Student: The target is a bacterial nucleotidyltransferase domain-containing protein: MKDTGLSVATINILVEAFSKYPEIDDVILYGSRAKGNYTSRSDIDLVVKGIISRHIISKILLDLDDSDILYSVDLQSYNDLKNQELIDHIDRVGIVLYKK

The starting binder is a nanobody: QVQLVESGGSLVQPGGSLRLSCAASGRTSNILIMGWFRQAPGKEREFVAAISLQDDDTNYADSAKGRFTLSRDNTKNTVYLQMNSLKPDDTAVYYCAAMRSYLYTDEPENYNYWGQGTQVTVSS

A model of the two together, with the target as the first chain:
Amino acid sequence: MKDTGLSVATINILVEAFSKYPEIDDVILYGSRAKGNYTSRSDIDLVVKGIISRHIISKILLDLDDSDILYSVDLQSYNDLKNQELIDHIDRVGIVLYKK
Amino acid sequence: QVQLVESGGSLVQPGGSLRLSCAASGRTSNILIMGWFRQAPGKEREFVAAISLQDDDTNYADSAKGRFTLSRDNTKNTVYLQMNSLKPDDTAVYYCAAMRSYLYTDEPENYNYWGQGTQVTVSS
């Protein structure tokens, strides 16, 4: 599997948090961890696909804040993205961590 | 709903080769990883190999490394397990499995879908 610098325990925490919300279709890792050029302090950059409200984003972030996750999580809805270079990056090198 | 169908299991001599196939059908767009497990009589089901359908990255059990190769066709709905240098200890029912999450590939409880199995027998 690709080297994201994330333990399987960390991925399990993420997957469990997202799996609670049927509005989420896909959870995609992007950024340095998806490219393999992360550092030990790199954030977990996530985008979700689906019919996602800001309320759902906030709930997931609260759940992750209460978890044993050691990293800062950046979470956005794919449909809210406006930067085409970021969209192209996600489409090209994003790693799907979970599908509903 | 995903259905997995294995084929290619047979009786072979030690040192021989077999190619197993697993065809996935149904709602296959949500499959992230496909894998092979095996179970000999009286033993627990054990991991053999897995492949990520996103990038063809593979993971092999120590018992399979160097002898078994996972690949898939260009449709990404069929995976193949090429088994070379077969030994009597490889005798088992081989199961195809698939999962929707990027989780431990060697843990059977992580897999959402399972085939019915295909028998491989290696006998002199």

How does it sit?

Tutor: Structures and outcomes here are computed rather than measured, with binding judged from predicted interfaces. Numbering is sequential along each chain, not by an antibody scheme.

The nanobody grips both ends of the target chain. In CDR1, L32 lies against the target's V96 to K99 strand. In CDR2, Q54 hydrogen-bonds to the backbone of target V96, and D55 forms a salt bridge with target K2. In CDR3, Y102 pairs backbones with target L97 while reaching target M1.

Student: The first trial makes the replacements L53W, R100Y and S101V. True or false: this variant would outperform the start.

Tutor: True, it is predicted to, and becomes the baseline. In CDR3, Y100 trades arginine's backbone bond with target K99 for packing on target Y98. V101 settles against target V15, which serine only grazes, plausibly suiting that nonpolar helix surface. In CDR2, position 53 makes no stable contact either way, and D57 loses its hold on target M1 and K2. No single replacement can be credited.

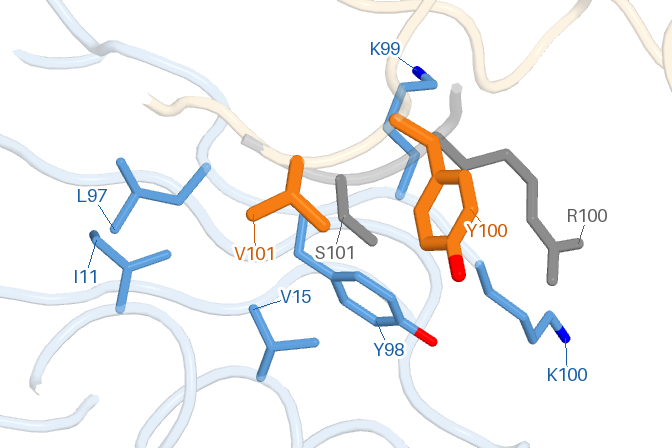
R100Y and S101V near target V15, Y98 and K99, with old side chains gray, new ones orange and target residues blue. Only one of the repeated predictions is pictured each time, with dashes for its possible hydrogen bonds; the description keeps to bonds found in a majority of the models.

Student: How does N110D change affinity?

Tutor: It probably raises it, so D110 is carried forward. Either CDR3 residue only brushes target V8, so the local contacts don't explain the gain. Elsewhere, N59 engages target M1, and V101 moves from target V15 to target I11, which L103 releases.

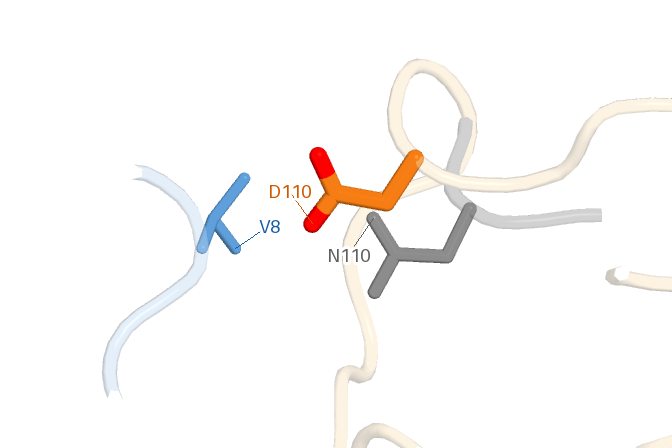
N110D beside target V8.

Student: Are S29L and I33Y bad news for binding?

Tutor: Yes, predicted binding suffers greatly, and no reliable pose emerges. In the baseline's CDR1, S29 skims target K99 and I33 rests against target M1. A tyrosine may crowd that methionine, though neither replacement is tested alone.

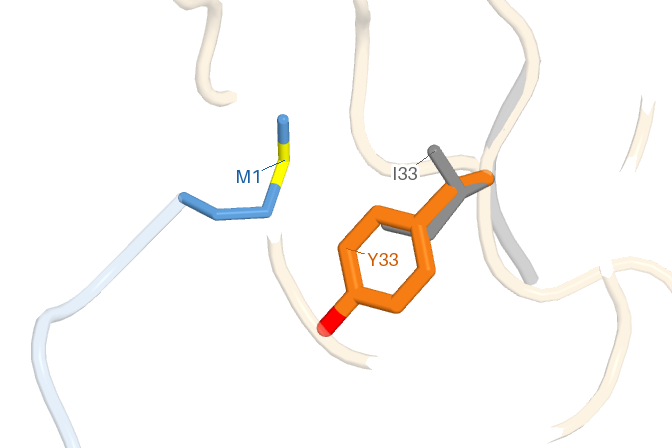
I33Y beside target M1, with the variant overlaid on the baseline pose.

Student: Are M99L and D106Y predicted to strengthen or weaken binding?

Tutor: To strengthen it, and both CDR3 replacements join the baseline. Position 99 has no lasting contact before or after, but Y106 reaches target M1, which the aspartate does not. An aromatic ring suits methionine's nonpolar side chain, though the gain could arise elsewhere: S29 and N30 now hydrogen-bond to the target's tail, while some packing on target Y98 and K99 disappears.

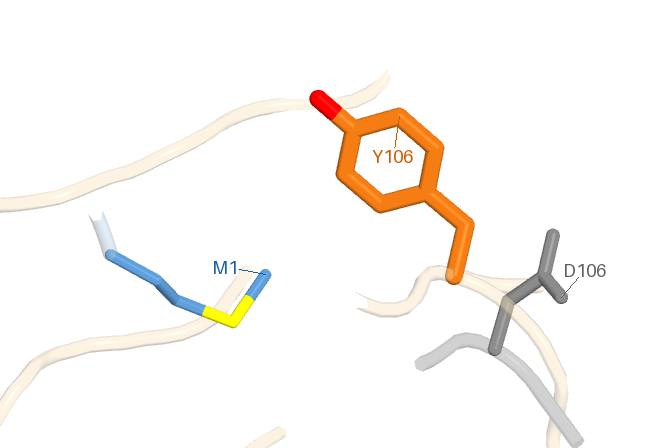
D106Y beside target M1.

Student: Are S29E, L103F and T105F likely to make the binder stickier?

Tutor: No, likely far less sticky, with no dependable placement. The baseline's S29 bonds through its backbone to target K99, while in CDR3, L103 touches target V8 and T105 grazes target M1. Two added rings may not fit there.

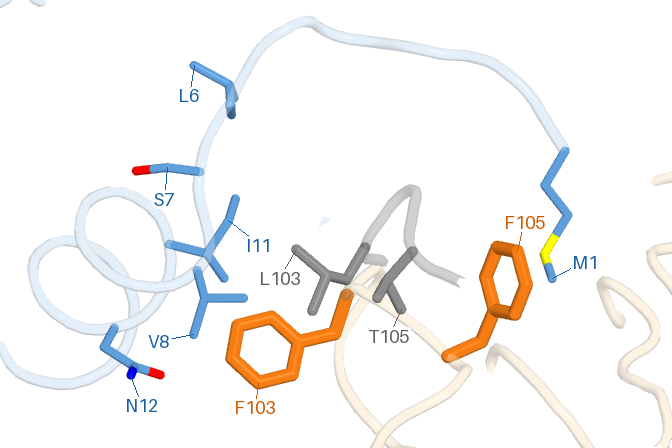
L103F and T105F near target M1, V8 and I11.

Student: After N30S, Y104F and Y111E, how well does it bind?

Tutor: Probably much less well, and its pose is uncertain. N30 bonds to the backbone of target K99 and K100, which a shorter serine might not reach. In CDR3, Y104 covers target M1 to D3 and loses its hydroxyl, while Y111, just brushing target M1, becomes charged. Any of these could matter.

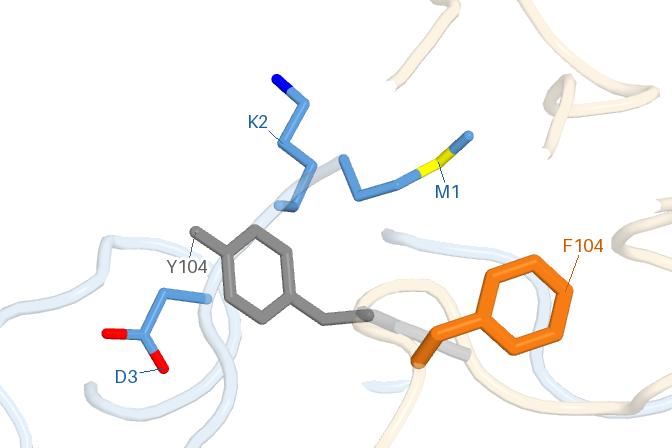
Y104F beside target M1, K2 and D3.

Student: True or false: the L32E, T58S and Y104R variant would outperform the baseline.

Tutor: False, it is expected to fall far short, without a trustworthy pose. L32 lies against target V96, L97 and K99, and Y104 against the target's first residues, so charges here may be costly to bury. T58, in CDR2, hardly meets target M1.

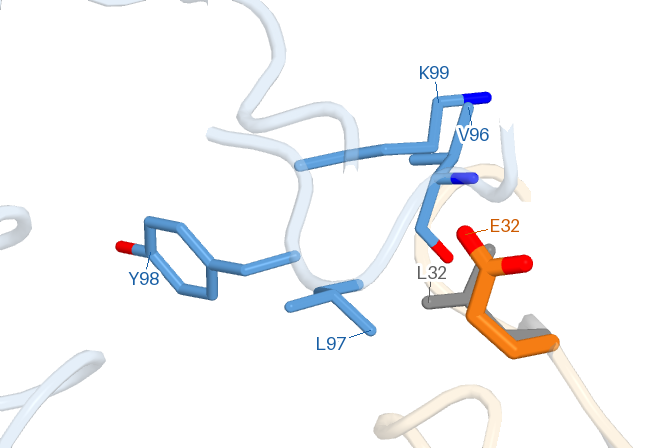
L32E near target V96 to K99, overlaid on the baseline pose.

Student: How do L32E, Q54F and N59W change affinity?

Tutor: They probably lower it sharply, leaving the binder's position unresolved. Glutamate again replaces a leucine that fits the target strand. In CDR2, Q54 and N59 bond to the backbones of target V96 and M1 respectively, and bulky rings may be poor substitutes for their amides.

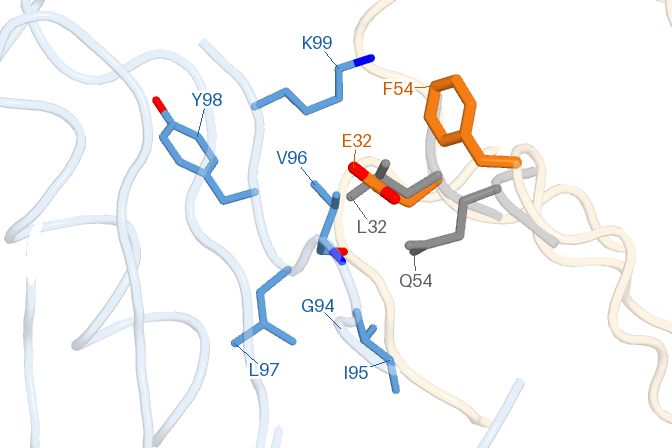
L32E and Q54F near target I95 to K99, overlaid on the baseline pose.

Student: Do N59Y and L103W spell trouble for binding?

Tutor: Yes, modelled binding suffers badly, with no convincing pose. N59 both touches and hydrogen-bonds to target M1, and L103 meets target V8. Both replacements are larger, so crowding is plausible at either site.

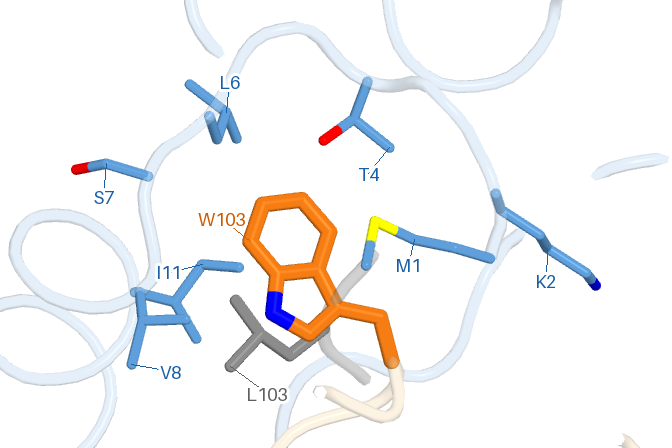
L103W near target L6, V8 and I11.

Student: Are S29R, Y106W and D110N predicted to strengthen or weaken binding?

Tutor: Neither; predicted binding stays about the same, and the baseline stands. R29 bonds to the backbone of target K100, replacing serine's bond to target K99. W106 loses tyrosine's contact with target M1, and position 110 still skims target V8. Unless the effects cancel, neither Y106 nor D110 seems essential.

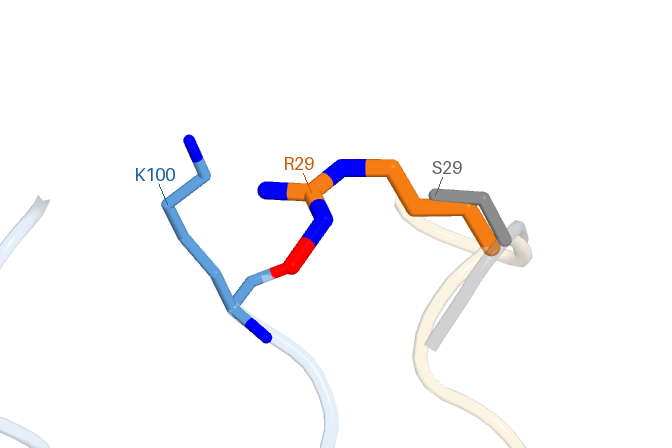
S29R beside target K100.

Student: Are D56G and Y100R likely to make it stickier?

Tutor: No, likely less sticky. Position 56, in CDR2, has no stable contact either way, and position 100 only brushes target L97 and Y98 with either side chain. However, S29 and N30 lose their hydrogen bonds to the target's tail, with N30 resting against target K99 instead. That suggests an indirect effect on CDR1.

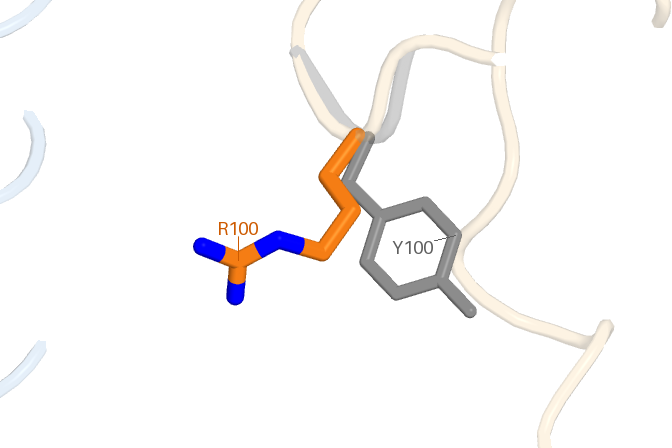
Y100R, with no target residue close enough to draw.

Student: After L32F, Y100T and Y104R, how well does it bind?

Tutor: Probably far less well, and it cannot be placed reliably. Phenylalanine keeps position 32 nonpolar but may fit the target strand poorly. Arginine removes the ring covering target M1 to D3, while threonine replaces a tyrosine with little direct contact. Their effects cannot be separated.

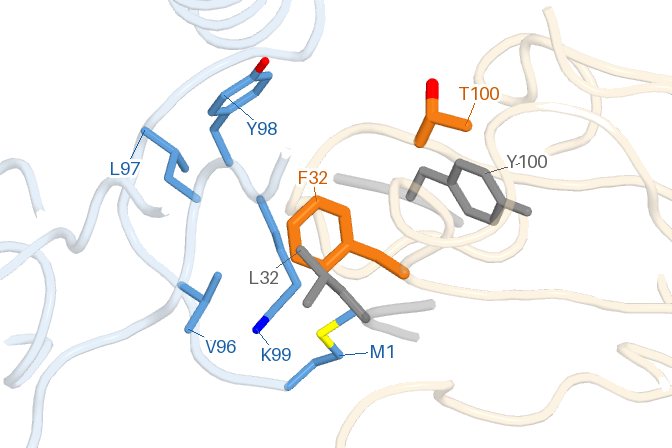
L32F and Y100T near target M1 and V96 to K99.

Student: True or false: Q54F, D57S and V101G together would beat the baseline.

Tutor: False, they are predicted to do much worse, with no settled pose. In the baseline, Q54 bonds to target V96, and V101 touches target I11. D57 bonds to the backbone of target M1 and forms a salt bridge with target K2. Losing an amide, a nonpolar side chain and a charge could loosen all these sites.

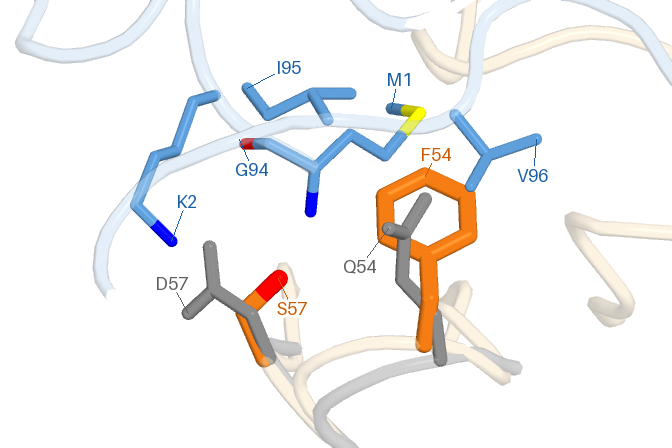
Q54F and D57S near target M1, K2 and V96, overlaid on the baseline pose.

Student: How do Q54F, D57S and D110L change affinity?

Tutor: They probably lower it greatly, and the pose is again doubtful. V101 is intact here, and D110 scarcely contacts target V8. That points toward the shared CDR2 pair and its polar contacts, without singling out either member.

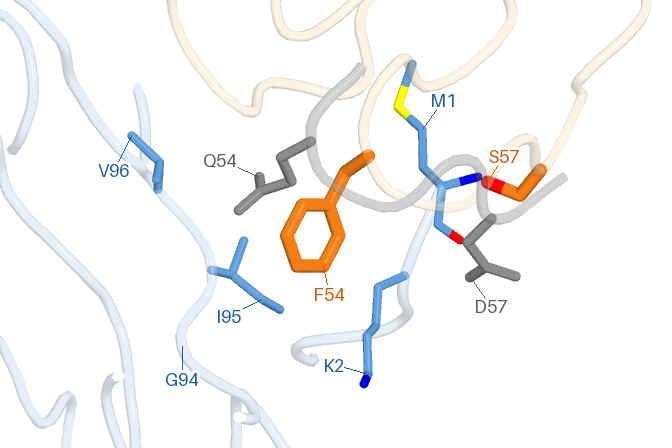
Q54F and D57S near target M1, K2, I95 and V96.

Student: Are S29Q, Q54V and T105V bad news for binding?

Tutor: Yes, predicted binding drops steeply, with no credible placement. Q54 lies against target I95 and V96, and a valine side chain cannot reproduce its hydrogen bond. That fits the Q54F trials, although changing S29 near target K99 or T105 near target M1 may contribute.

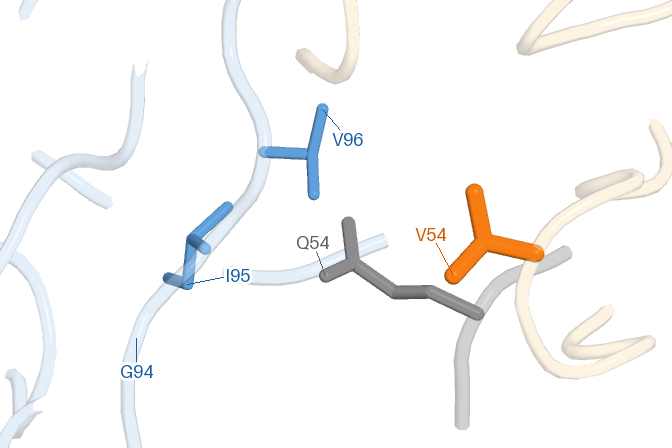
Q54V beside target G94, I95 and V96.

Student: Are L32M, N59W and Y100I predicted to strengthen or weaken binding?

Tutor: To weaken it severely, leaving no clear pose. Flexible methionine may not match leucine's fit on the target strand, and tryptophan may disrupt the bond N59 makes to target M1. Y100 only skims the strand, but could help shape CDR3.

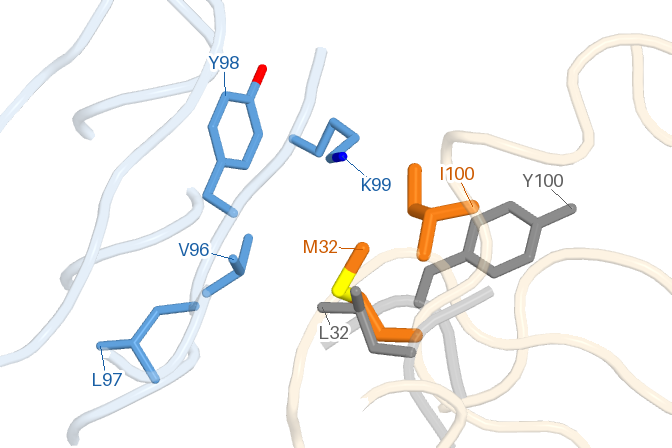
L32M and Y100I near target V96 to K99.

Student: After Y102L, Y104P and N112D, how well does it bind?

Tutor: Probably much less well, and the arrangement is uncertain. All three lie in CDR3, where N112 has no lasting contact. Y102 spans target M1, T4, I95 and L97 and bonds to the backbone of target K2, a reach leucine probably lacks. Proline removes the Y104 ring from target M1 to D3 and may bend the loop.

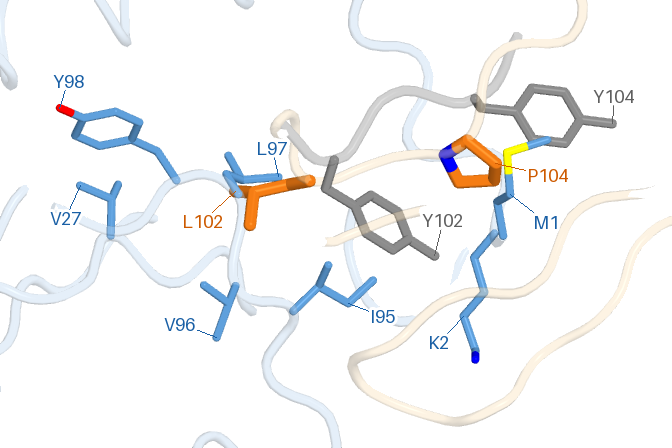
Y102L and Y104P near target M1, K2, I95 and L97, overlaid on the baseline pose.

Student: Which design comes out best?

Tutor: The one from the fourth trial, predicted to bind far better than the start. It carries L53W, M99L, R100Y, S101V, D106Y and N110D: QVQLVESGGSLVQPGGSLRLSCAASGRTSNILIMGWFRQAPGKEREFVAAISWQDDDTNYADSAKGRFTLSRDNTKNTVYLQMNSLKPDDTAVYYCAALYVYLYTYEPEDYNYWGQGTQVTVSS

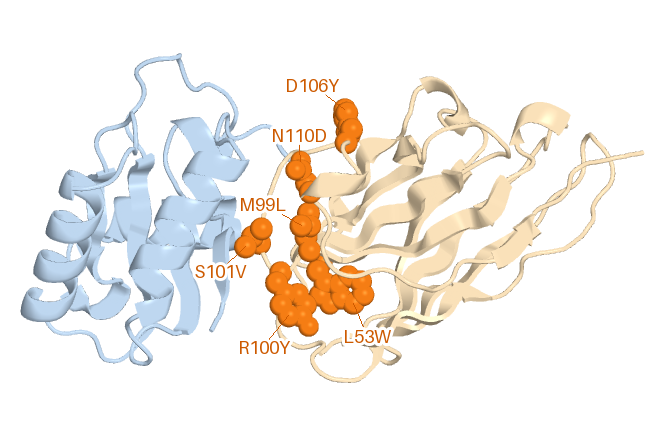
The final complex, with the target pale blue, the binder pale orange and side chains that differ from the start as orange spheres.

Student: What does this target want from a binder?

Tutor: The predictions favor holding its N-terminus and final strand together, with Y102 bridging them. They favor nonpolar or aromatic side chains around target M1, from I33, A50, Y104 and the apparently more tolerant Y106. Acidic D55 and D57 complement target K2. Modest aliphatic residues suit the rest: L32 on the strand, and V101 and L103 on the helix. Amides at N30, Q54 and N59 supply hydrogen bonds to the target's backbone.

They disfavor charge at binder positions 32 and 104, large rings at 33, 59 and 103, and giving up Q54, D57 or Y102. Because those replacements all come in combinations, each warning remains an inference.